Target, an acyl carrier protein from Actinomycetes (possibly one domain of a longer chain): MTVRDELAALVSAASDGEVSRAEVLAADSLPDIGVTSLTILRLVDAVEDRYGLALDLDADATFLHTLDGLVEHVTARADQR
Starting binder, a nanobody of 115 residues: QVQLQESGGGLVQAGGSLRLSCAASGSDVSKAWTTWYRQAPGKQREWVATMLSGGFKMYASSVEGRFTLSRDNAKNTVYLQMNSLKPEDTAVYYCNLAVGREEYWGQGTQVTVSS

Here is the predicted structure of the unmutated complex.
């Protein structure tokens, strides 16, 4: 499965299924489809655990609000390990 | 127990300014993500702005450049400075605090912008 598909599943799981994978894959912005700050906090933990990363949230964290930003951020950092 | 109290709402003419406050007790705002949401009558709740615990700030495109988040750790309070207000900013504004696996909501403060 692609990193994009995996991340969409992680977003949906972090929302306890309130937001579906299909909704995540179609969205331009995660807050616009009801992804809350709590969901994004849980998503950060899930991404760090799945990919063995430490996300730097003291820098520009806007990548957390879009699936494209998440994909780009994760693939760039996983390639540099 | 964590409690949030919003204040600073009111009636203002278009082009005016207001500063909303979210005063927290029972939790440290510097260790939490603080988010403002708003809800106008008959509409779904809308994300407005989020301050991460480290101080990084994000804004909805509809308010960017007009609204500014700030934090006073000594008062355990997060502020939303709202400038260049428009009638479309009319809503009840809610403060949300997310920390660990928990979230907390205030009761909301009404902002009304007349044309």

Every structure and every binding effect described here was computed, not measured, and whether any of these designs binds in reality is unknown. Residues are numbered sequentially along each chain shown.

The site lay on helical and loop segments of the target. Its centre was greasy (Leu38, Ile40, Leu41, Leu57, Ala61, Leu64), with polar or charged residues around it (Ser37, Asp45, Asp60, Thr62, His65). In the starting model, the binder's Trp33 (CDR1) packed against target Ile40, Leu41 and Leu57, and its Thr35 hydrogen-bonded to target Ser37. From CDR2, Phe56 lay over the target stretch from Ala59 to Thr62, and Met58 met target Thr62 and His65. From CDR3, Ala98 and Glu103 rested on target Leu38. Each step below was made on the parent, meaning the best design up to that point.

The first step put isoleucine in place of Thr50, proline in place of Leu52 and valine in place of Glu103. In the binder, Thr50 and Leu52 (CDR2) made only light contact with the target, near Ser37 and near Leu57 and Ala61 respectively, while Glu103 (CDR3) packed on target Leu38. The triple variant was scored against the parent, and its predicted binding was judged far worse. The model found no reliable placement for it, so there were no new contacts to read. Proline, which restricts the backbone, may have disturbed the CDR2 loop, but the three changes were not separated. The parent was kept.

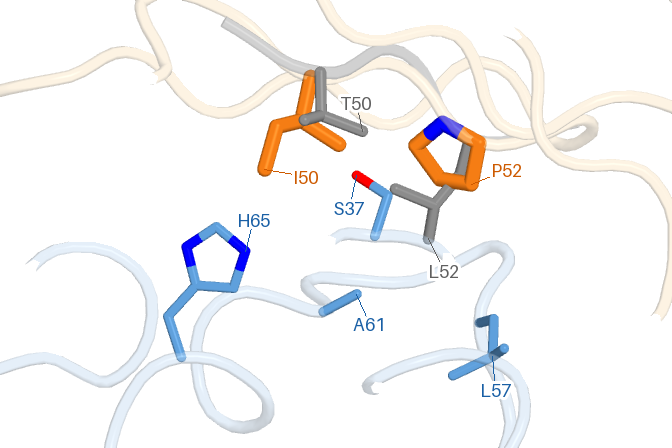
Leu52 to proline and Thr50 to isoleucine, with target Ser37, Leu57, Ala61 and His65; old side chains are gray, new ones orange and target residues blue. These views use one predicted model apiece and draw its polar contacts as dashes; the description keeps to bonds found in a majority of the models.

The next step put histidine in place of Phe56, the CDR2 residue that covered target Ala59, Asp60, Ala61 and Thr62. What followed for predicted binding was enhancement, and this variant became the parent. His56 kept contact with target Asp60 and Thr62 only, while the binder's Trp33 now also reached target Ser37, Leu64 and His65. A likely reason is that a smaller, more polar ring suited the neighbourhood of an aspartate better than phenylalanine did.

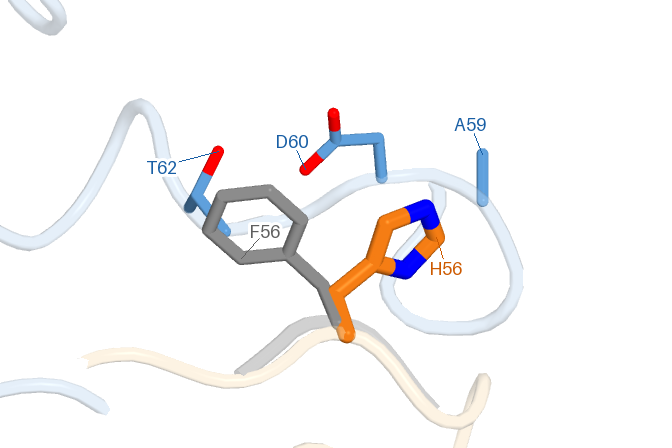
Phe56 to histidine, beside target Ala59, Asp60 and Thr62.

Phenylalanine then replaced Trp33, aspartate replaced Met58 and threonine replaced Val99. Trp33 packed on target Ser37, Ile40, Leu41, Leu64 and His65; Met58 packed on target Thr62 and His65; Val99 (CDR3) had no lasting contact. Together the changes rendered the binder far less potent in the predictions. The complex could not be modelled with confidence, and the trio alone did not show which change was responsible. The parent stood.

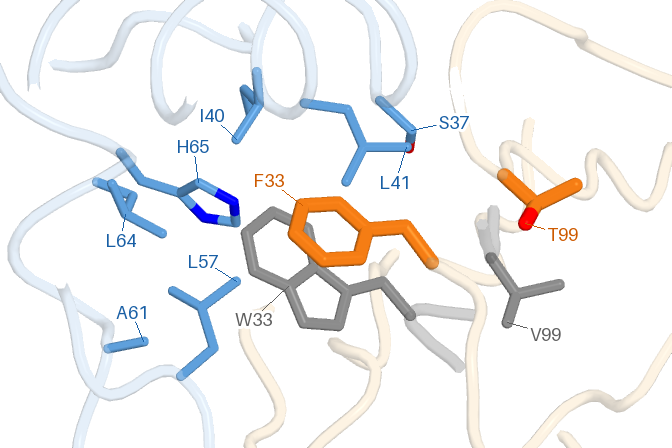
Trp33 to phenylalanine and Val99 to threonine, near target Ser37, Ile40, Leu41, Leu57, Ala61, Leu64 and His65.

Phenylalanine in place of Trp33 was next made alone, in the same parent and against the same target contacts. The variant was scored against the parent, and its binding was predicted to be far worse. Again no trustworthy pose emerged. In this setting, then, the one change was enough to do the damage, perhaps because phenylalanine offers less aromatic surface than tryptophan. The parent did not change.

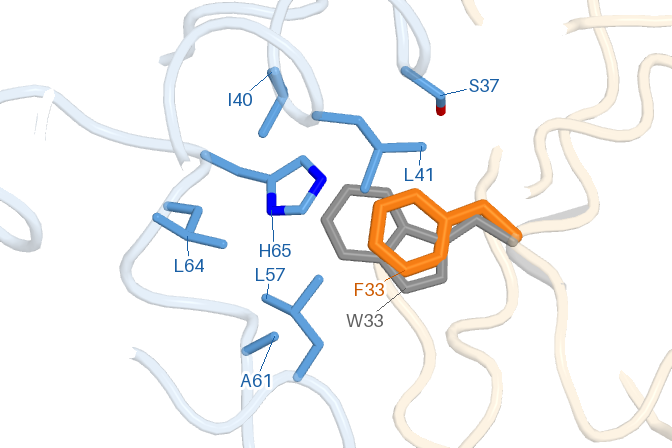
Trp33 to phenylalanine alone, facing target Ser37, Ile40, Leu41, Leu57, Ala61, Leu64 and His65.

Four changes came next: alanine in place of Thr35, threonine in place of Ser53, isoleucine in place of Ala98 and aspartate in place of Arg101. In the parent, Thr35 hydrogen-bonded to target Ser37, Ser53 to the backbone of target Leu57, and Ala98 packed on Ser37. Arg101 packed on target Leu41, hydrogen-bonded to its backbone and formed a salt bridge with Asp45. What followed for modelled binding was severe impairment, with the interface left unresolved. Aspartate at 101 would place like charge near target Asp45, a plausible contributor, though the four were never separated. The parent was retained.

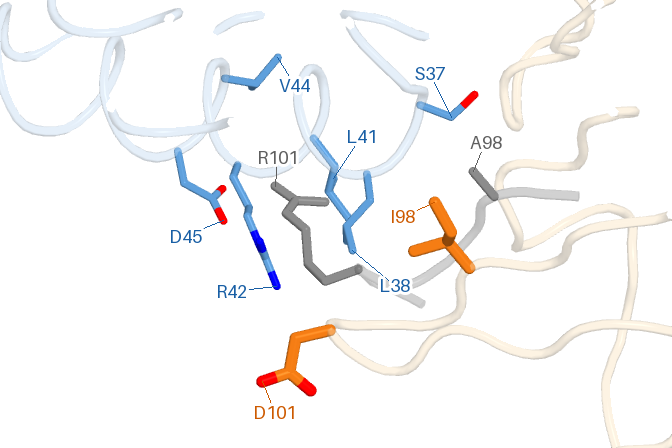
Ala98 to isoleucine and Arg101 to aspartate, with target Ser37, Leu38, Leu41, Arg42, Val44 and Asp45.

Phenylalanine in place of Trp33 returned with asparagine in place of Ser53, leucine in place of Glu102 and aspartate in place of Glu103. Trp33 still held its broad greasy contact, Ser53 its hydrogen bond to the backbone of target Leu57, and Glu103 its packing on target Leu38, which Glu102 only grazed. The set rendered the binder far less potent by prediction. The pose moved, none of the four new residues kept a lasting contact, and the binder's Trp47 and Leu52 lost target partners too. The tryptophan change had already proved sufficient for such a loss, so the others could not be judged. The parent remained.

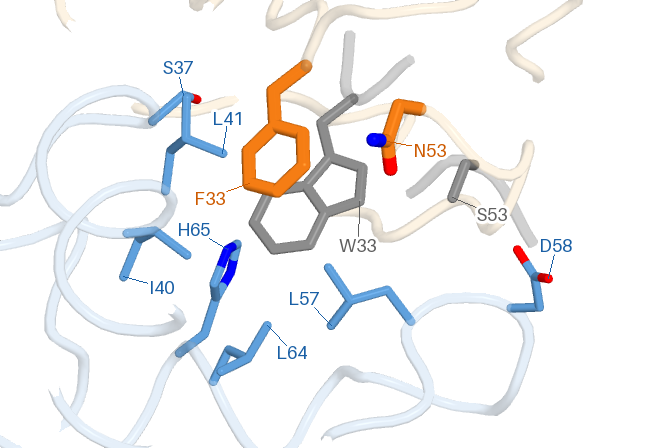
Trp33 to phenylalanine and Ser53 to asparagine, near target Ser37, Ile40, Leu41, Leu57, Asp58, Leu64 and His65.

Tryptophan then replaced Ser53, tyrosine replaced Met58 and methionine replaced Glu102. The old residues were, in order, hydrogen-bonded to the backbone of target Leu57, packed on target Thr62 and His65, and lightly placed near target Leu38. The variant was scored against the parent, and its computed binding was judged far worse. No dependable complex was obtained. Tryptophan is much bulkier than serine and may not have fitted beside Leu57, but the cause was not isolated. The parent was unchanged.

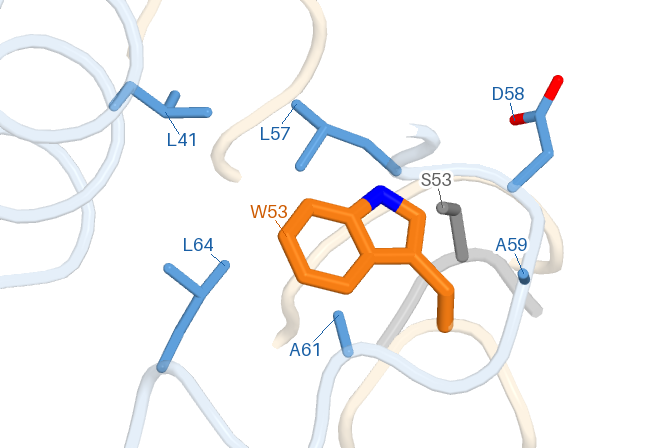
Ser53 to tryptophan, with target Leu41, Leu57, Asp58, Ala59, Ala61 and Leu64.

Phenylalanine in place of Leu52, aspartate in place of Met58 and arginine in place of Gly100 followed. Leu52 packed on target Ala61, Thr62 and His65, Met58 packed on Thr62 and His65, and Gly100 (CDR3) touched nothing steadily. What followed for predicted binding was enhancement, and the triple variant became the parent. Phe52 covered the same three target residues, Asp58 hydrogen-bonded to His65, and Arg100 had no steady contact. The binder's Trp47 and Thr50 also gained contact with His65. An acidic group may suit the histidine better than methionine did, but the gain belonged to the set.

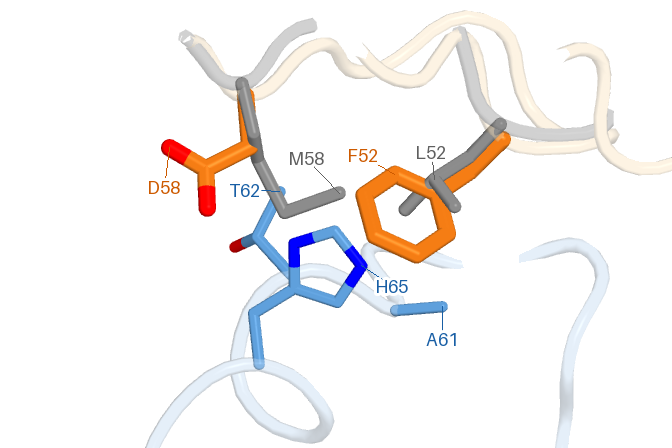
Leu52 to phenylalanine and Met58 to aspartate, beside target Ala61, Thr62 and His65.

Next, valine replaced Lys57, histidine replaced Ala98 and tyrosine replaced Arg101. Lys57 (CDR2) lay loosely near target Thr62, Ala98 packed on target Ser37, and Arg101 formed a salt bridge with target Asp45. These changes rendered the binder far less potent in the model, which gave no firm placement. Tyrosine cannot replace arginine's positive charge opposite Asp45, which may have contributed alongside the other two changes. The parent was kept.

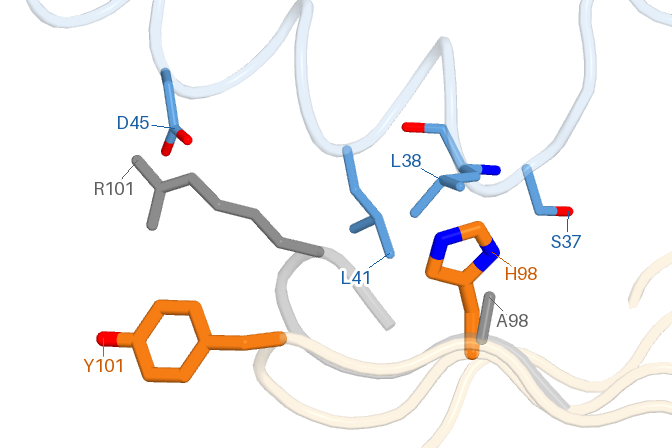
Arg101 to tyrosine and Ala98 to histidine, near target Ser37, Leu38, Leu41 and Asp45.

Phenylalanine in place of Trp33 came back in this newer parent, with serine in place of His56, threonine in place of Val99 and glycine in place of Glu102. Trp33 packed on target Ser37, Ile40, Leu41 and Leu64, and His56 on target Asp60; Val99 and Glu102 made slight contact with Leu41 and Leu38. The variant was scored against the parent, its binding was predicted to be better, and it became the parent. Phe33 kept all four of tryptophan's contacts and added Leu57, while Ser56 hydrogen-bonded to the backbone of target Ala61. Arg100 now packed on target Leu41, although Arg101 lost its salt bridge. The contacts did not settle why phenylalanine was tolerated here and not earlier; the altered surroundings are a possible explanation.

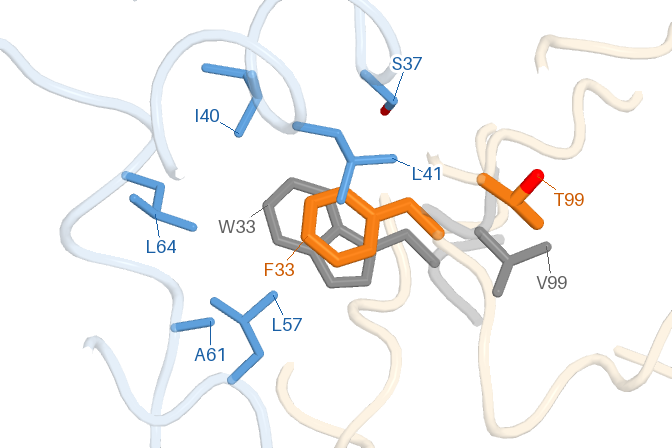
Trp33 to phenylalanine and Val99 to threonine, with target Ser37, Ile40, Leu41, Leu57, Ala61 and Leu64.

Lysine then replaced Ala98, which packed on target Ser37 and Leu38. What followed for predicted binding was severe impairment, and no pose could be trusted. A long, charged side chain probably did not suit the place of a small nonpolar one against Leu38. The parent stood.

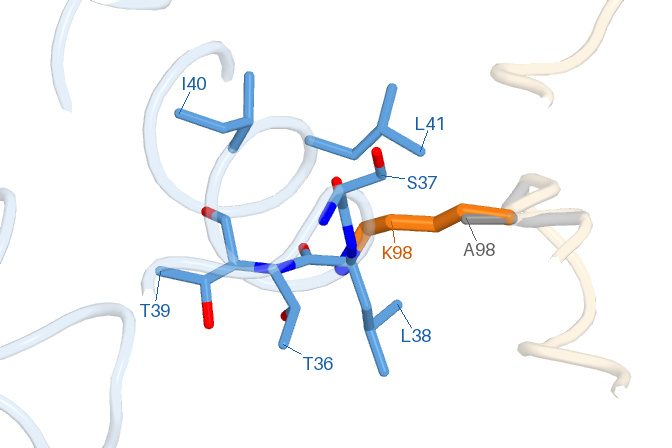
Ala98 to lysine, near target Thr36, Ser37, Leu38, Thr39, Ile40 and Leu41.

Leucine in place of Phe52, arginine in place of Asp58, glutamate in place of Ala98 and aspartate in place of Glu103 were made together. Phe52 packed on target Ala61, Thr62, Leu64 and His65, Asp58 hydrogen-bonded to His65, and Ala98 and Glu103 both packed on Leu38. The four rendered the binder far less potent by prediction, and its placement was left uncertain. Arginine reversed the charge facing His65, one possible cause among several. The parent did not change.

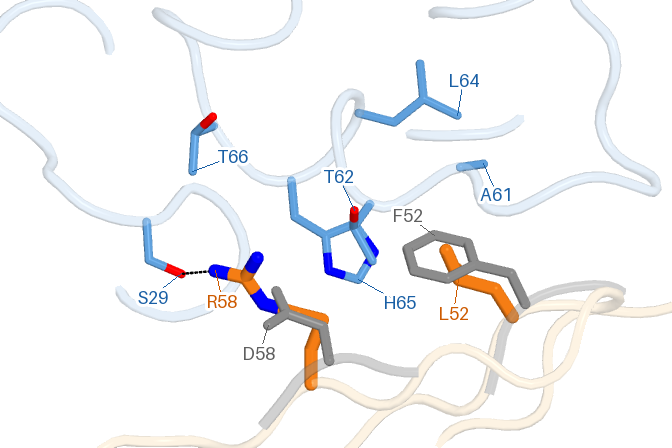
Phe52 to leucine and Asp58 to arginine, with target Ser29, Ala61, Thr62, Leu64, His65 and Thr66.

Serine next replaced Thr35, whose side chain hydrogen-bonded to target Ser37. The variant was scored against the parent, and its predicted binding was judged about equivalent. Ser35 made the same hydrogen bond, which suggests that the shared hydroxyl mattered more than threonine's extra methyl. The parent was retained.

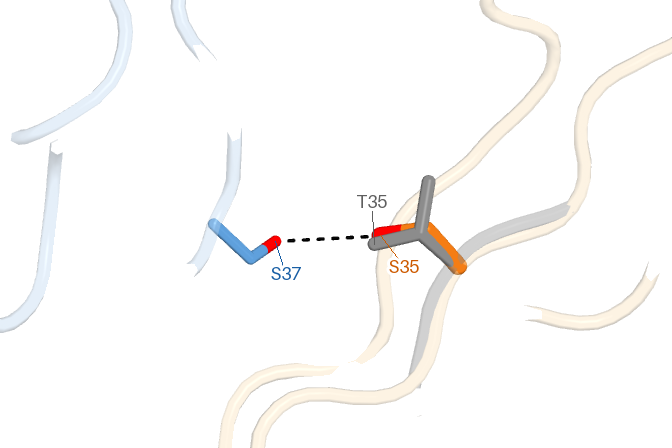
Thr35 to serine, facing target Ser37.

Tyrosine in place of Phe52, lysine in place of Ser53, threonine in place of Ser56 and asparagine in place of Gly102 followed. Phe52 held its four target contacts, Ser56 hydrogen-bonded to the backbone of Ala61, and Ser53 and Gly102 sat lightly near Leu57 and Leu38. What followed for modelled binding was severe impairment, without a usable pose. Tyrosine's added hydroxyl may have been unwelcome beside Leu64, but nothing separated it from the other changes. The parent remained.

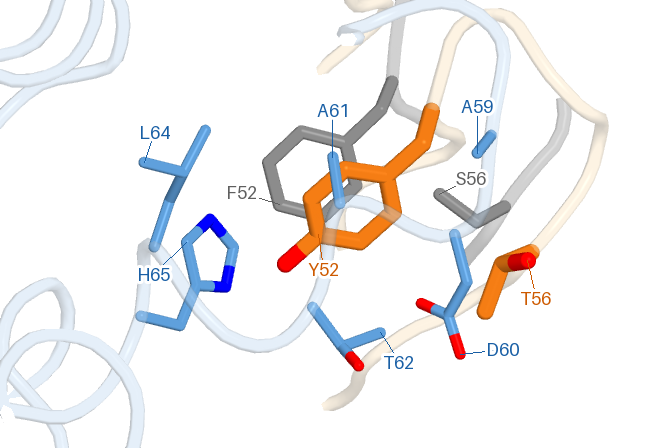
Phe52 to tyrosine and Ser56 to threonine, near target Ala59, Asp60, Ala61, Thr62, Leu64 and His65.

Glutamine then replaced Phe33, which packed on target Ser37, Ile40, Leu41, Leu57 and Leu64. The change rendered the binder less potent in the predictions, a plain loss rather than a collapse. Gln33 packed on and hydrogen-bonded to Ser37 but gave up the four greasy partners, and the binder's Arg100 lost its packing on Leu41. A polar side chain was probably a poor substitute for an aromatic one in this pocket. The parent was unchanged.

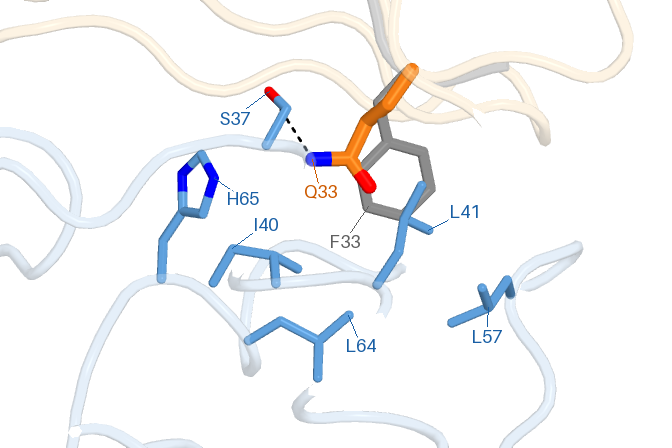
Phe33 to glutamine, with target Ser37, Ile40, Leu41, Leu57, Leu64 and His65.

Phenylalanine in place of Ser53, asparagine in place of Asp58 and phenylalanine in place of Ala98 came next. Ser53 lay lightly near target Leu57, Asp58 hydrogen-bonded to His65, and Ala98 packed on Ser37 and Leu38. The variant was scored against the parent, and its computed binding was judged far worse, with no convincing complex. Phenylalanine may have been too large where alanine had fitted closely, though the changes were not tested apart. The parent was kept.

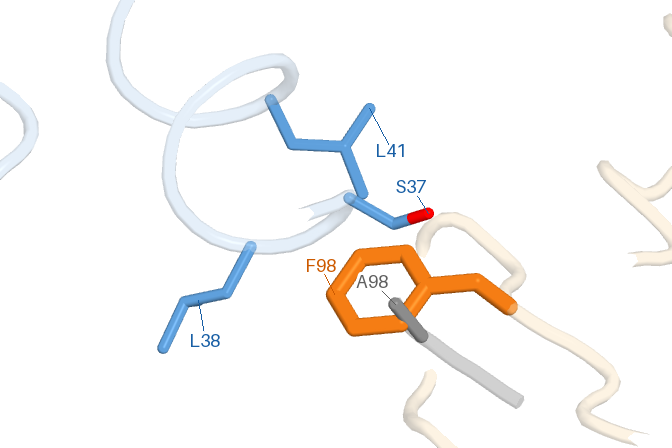
Ala98 to phenylalanine, beside target Ser37, Leu38 and Leu41.

Tyrosine alone then replaced Asp58, which hydrogen-bonded to target His65. What followed for predicted binding was severe impairment. Tyr58 still packed on His65, but the hydrogen bond was gone, as was the contact between the binder's Trp47 and that histidine. Losing the small acidic group probably cost more than the new ring returned. The parent stood.

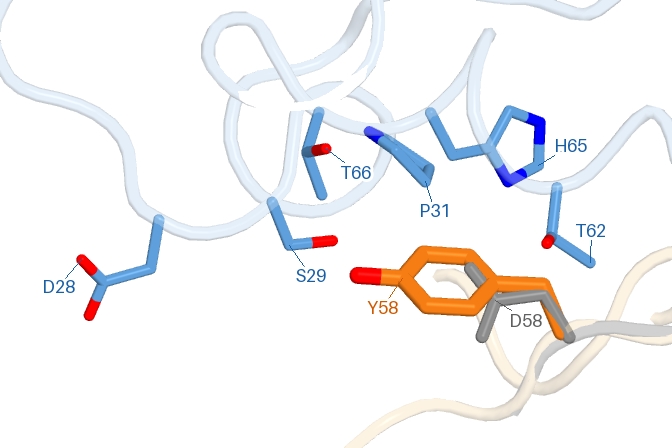
Asp58 to tyrosine, with target Asp28, Ser29, Pro31, Thr62, His65 and Thr66.

Histidine then replaced Thr50, which packed on target His65. The change rendered the binder neither more nor less potent by prediction, to within a small margin. His50 kept that packing and added a hydrogen bond to target Ser37; Trp47 gained one to Asp32 but lost its contact with His65. These gains and losses may have offset one another. The parent was retained.

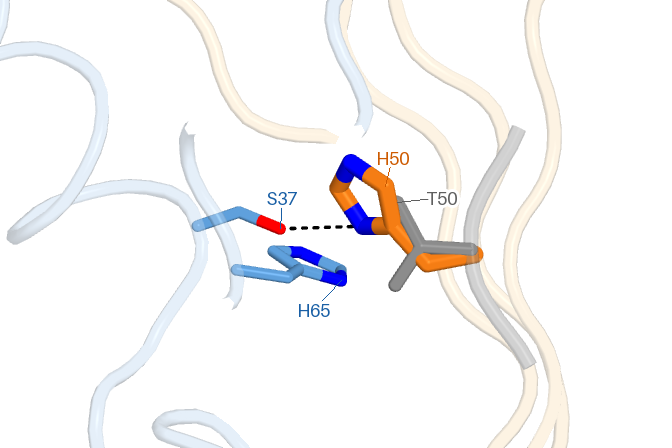
Thr50 to histidine, near target Ser37 and His65.

The best design was therefore the one formed when phenylalanine, serine, threonine and glycine entered at positions 33, 56, 99 and 102; it was predicted to bind far better than the starting binder: QVQLQESGGGLVQAGGSLRLSCAASGSDVSKAFTTWYRQAPGKQREWVATMFSGGSKDYASSVEGRFTLSRDNAKNTVYLQMNSLKPEDTAVYYCNLATRRGEYWGQGTQVTVSS

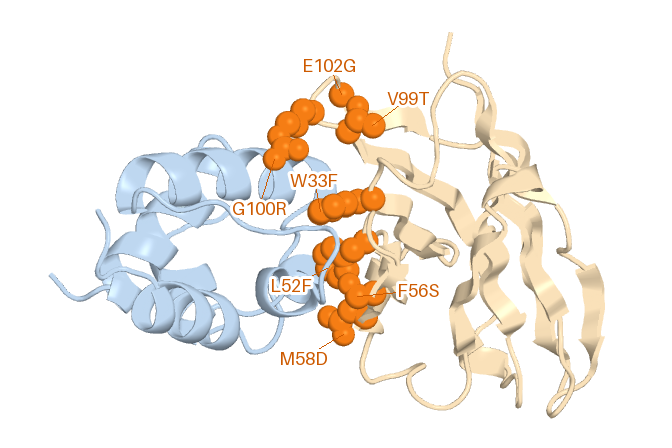
The whole final complex, with the target pale blue, the binder pale orange and the side chains that differ from the start shown as orange spheres.

Taken together, the predictions favored a binder with an aromatic residue at position 33 to fill the greasy pocket formed by target Ile40, Leu41, Leu57 and Leu64. Tryptophan served in the early parent and phenylalanine in the later one, so the choice depended on context; glutamine was worse. Position 35 wanted a hydroxyl for target Ser37, from threonine or serine alike. At position 52, phenylalanine covered target Ala61, Thr62, Leu64 and His65 in the best design, though its replacements were tried only in groups.

Around target His65, the predictions favored aspartate at position 58 and disfavored tyrosine there; arginine and asparagine appeared only in failing groups. Position 50 accepted threonine or histidine. At position 56, a smaller polar residue was favored over phenylalanine, with serine reaching the backbone of target Ala61 in the final model. Position 98 wanted to stay small: lysine alone was very damaging, and every larger residue tried in a group fell with that group. Glu103 packed on target Leu38 and was best left alone, on weaker evidence, as was Ser53. Finally, a positive charge near target Asp45 looked useful, supplied in the final model by Arg100. The main things to avoid were polar groups in the greasy pocket, bulk or charge at position 98, and loss of the acidic group facing His65.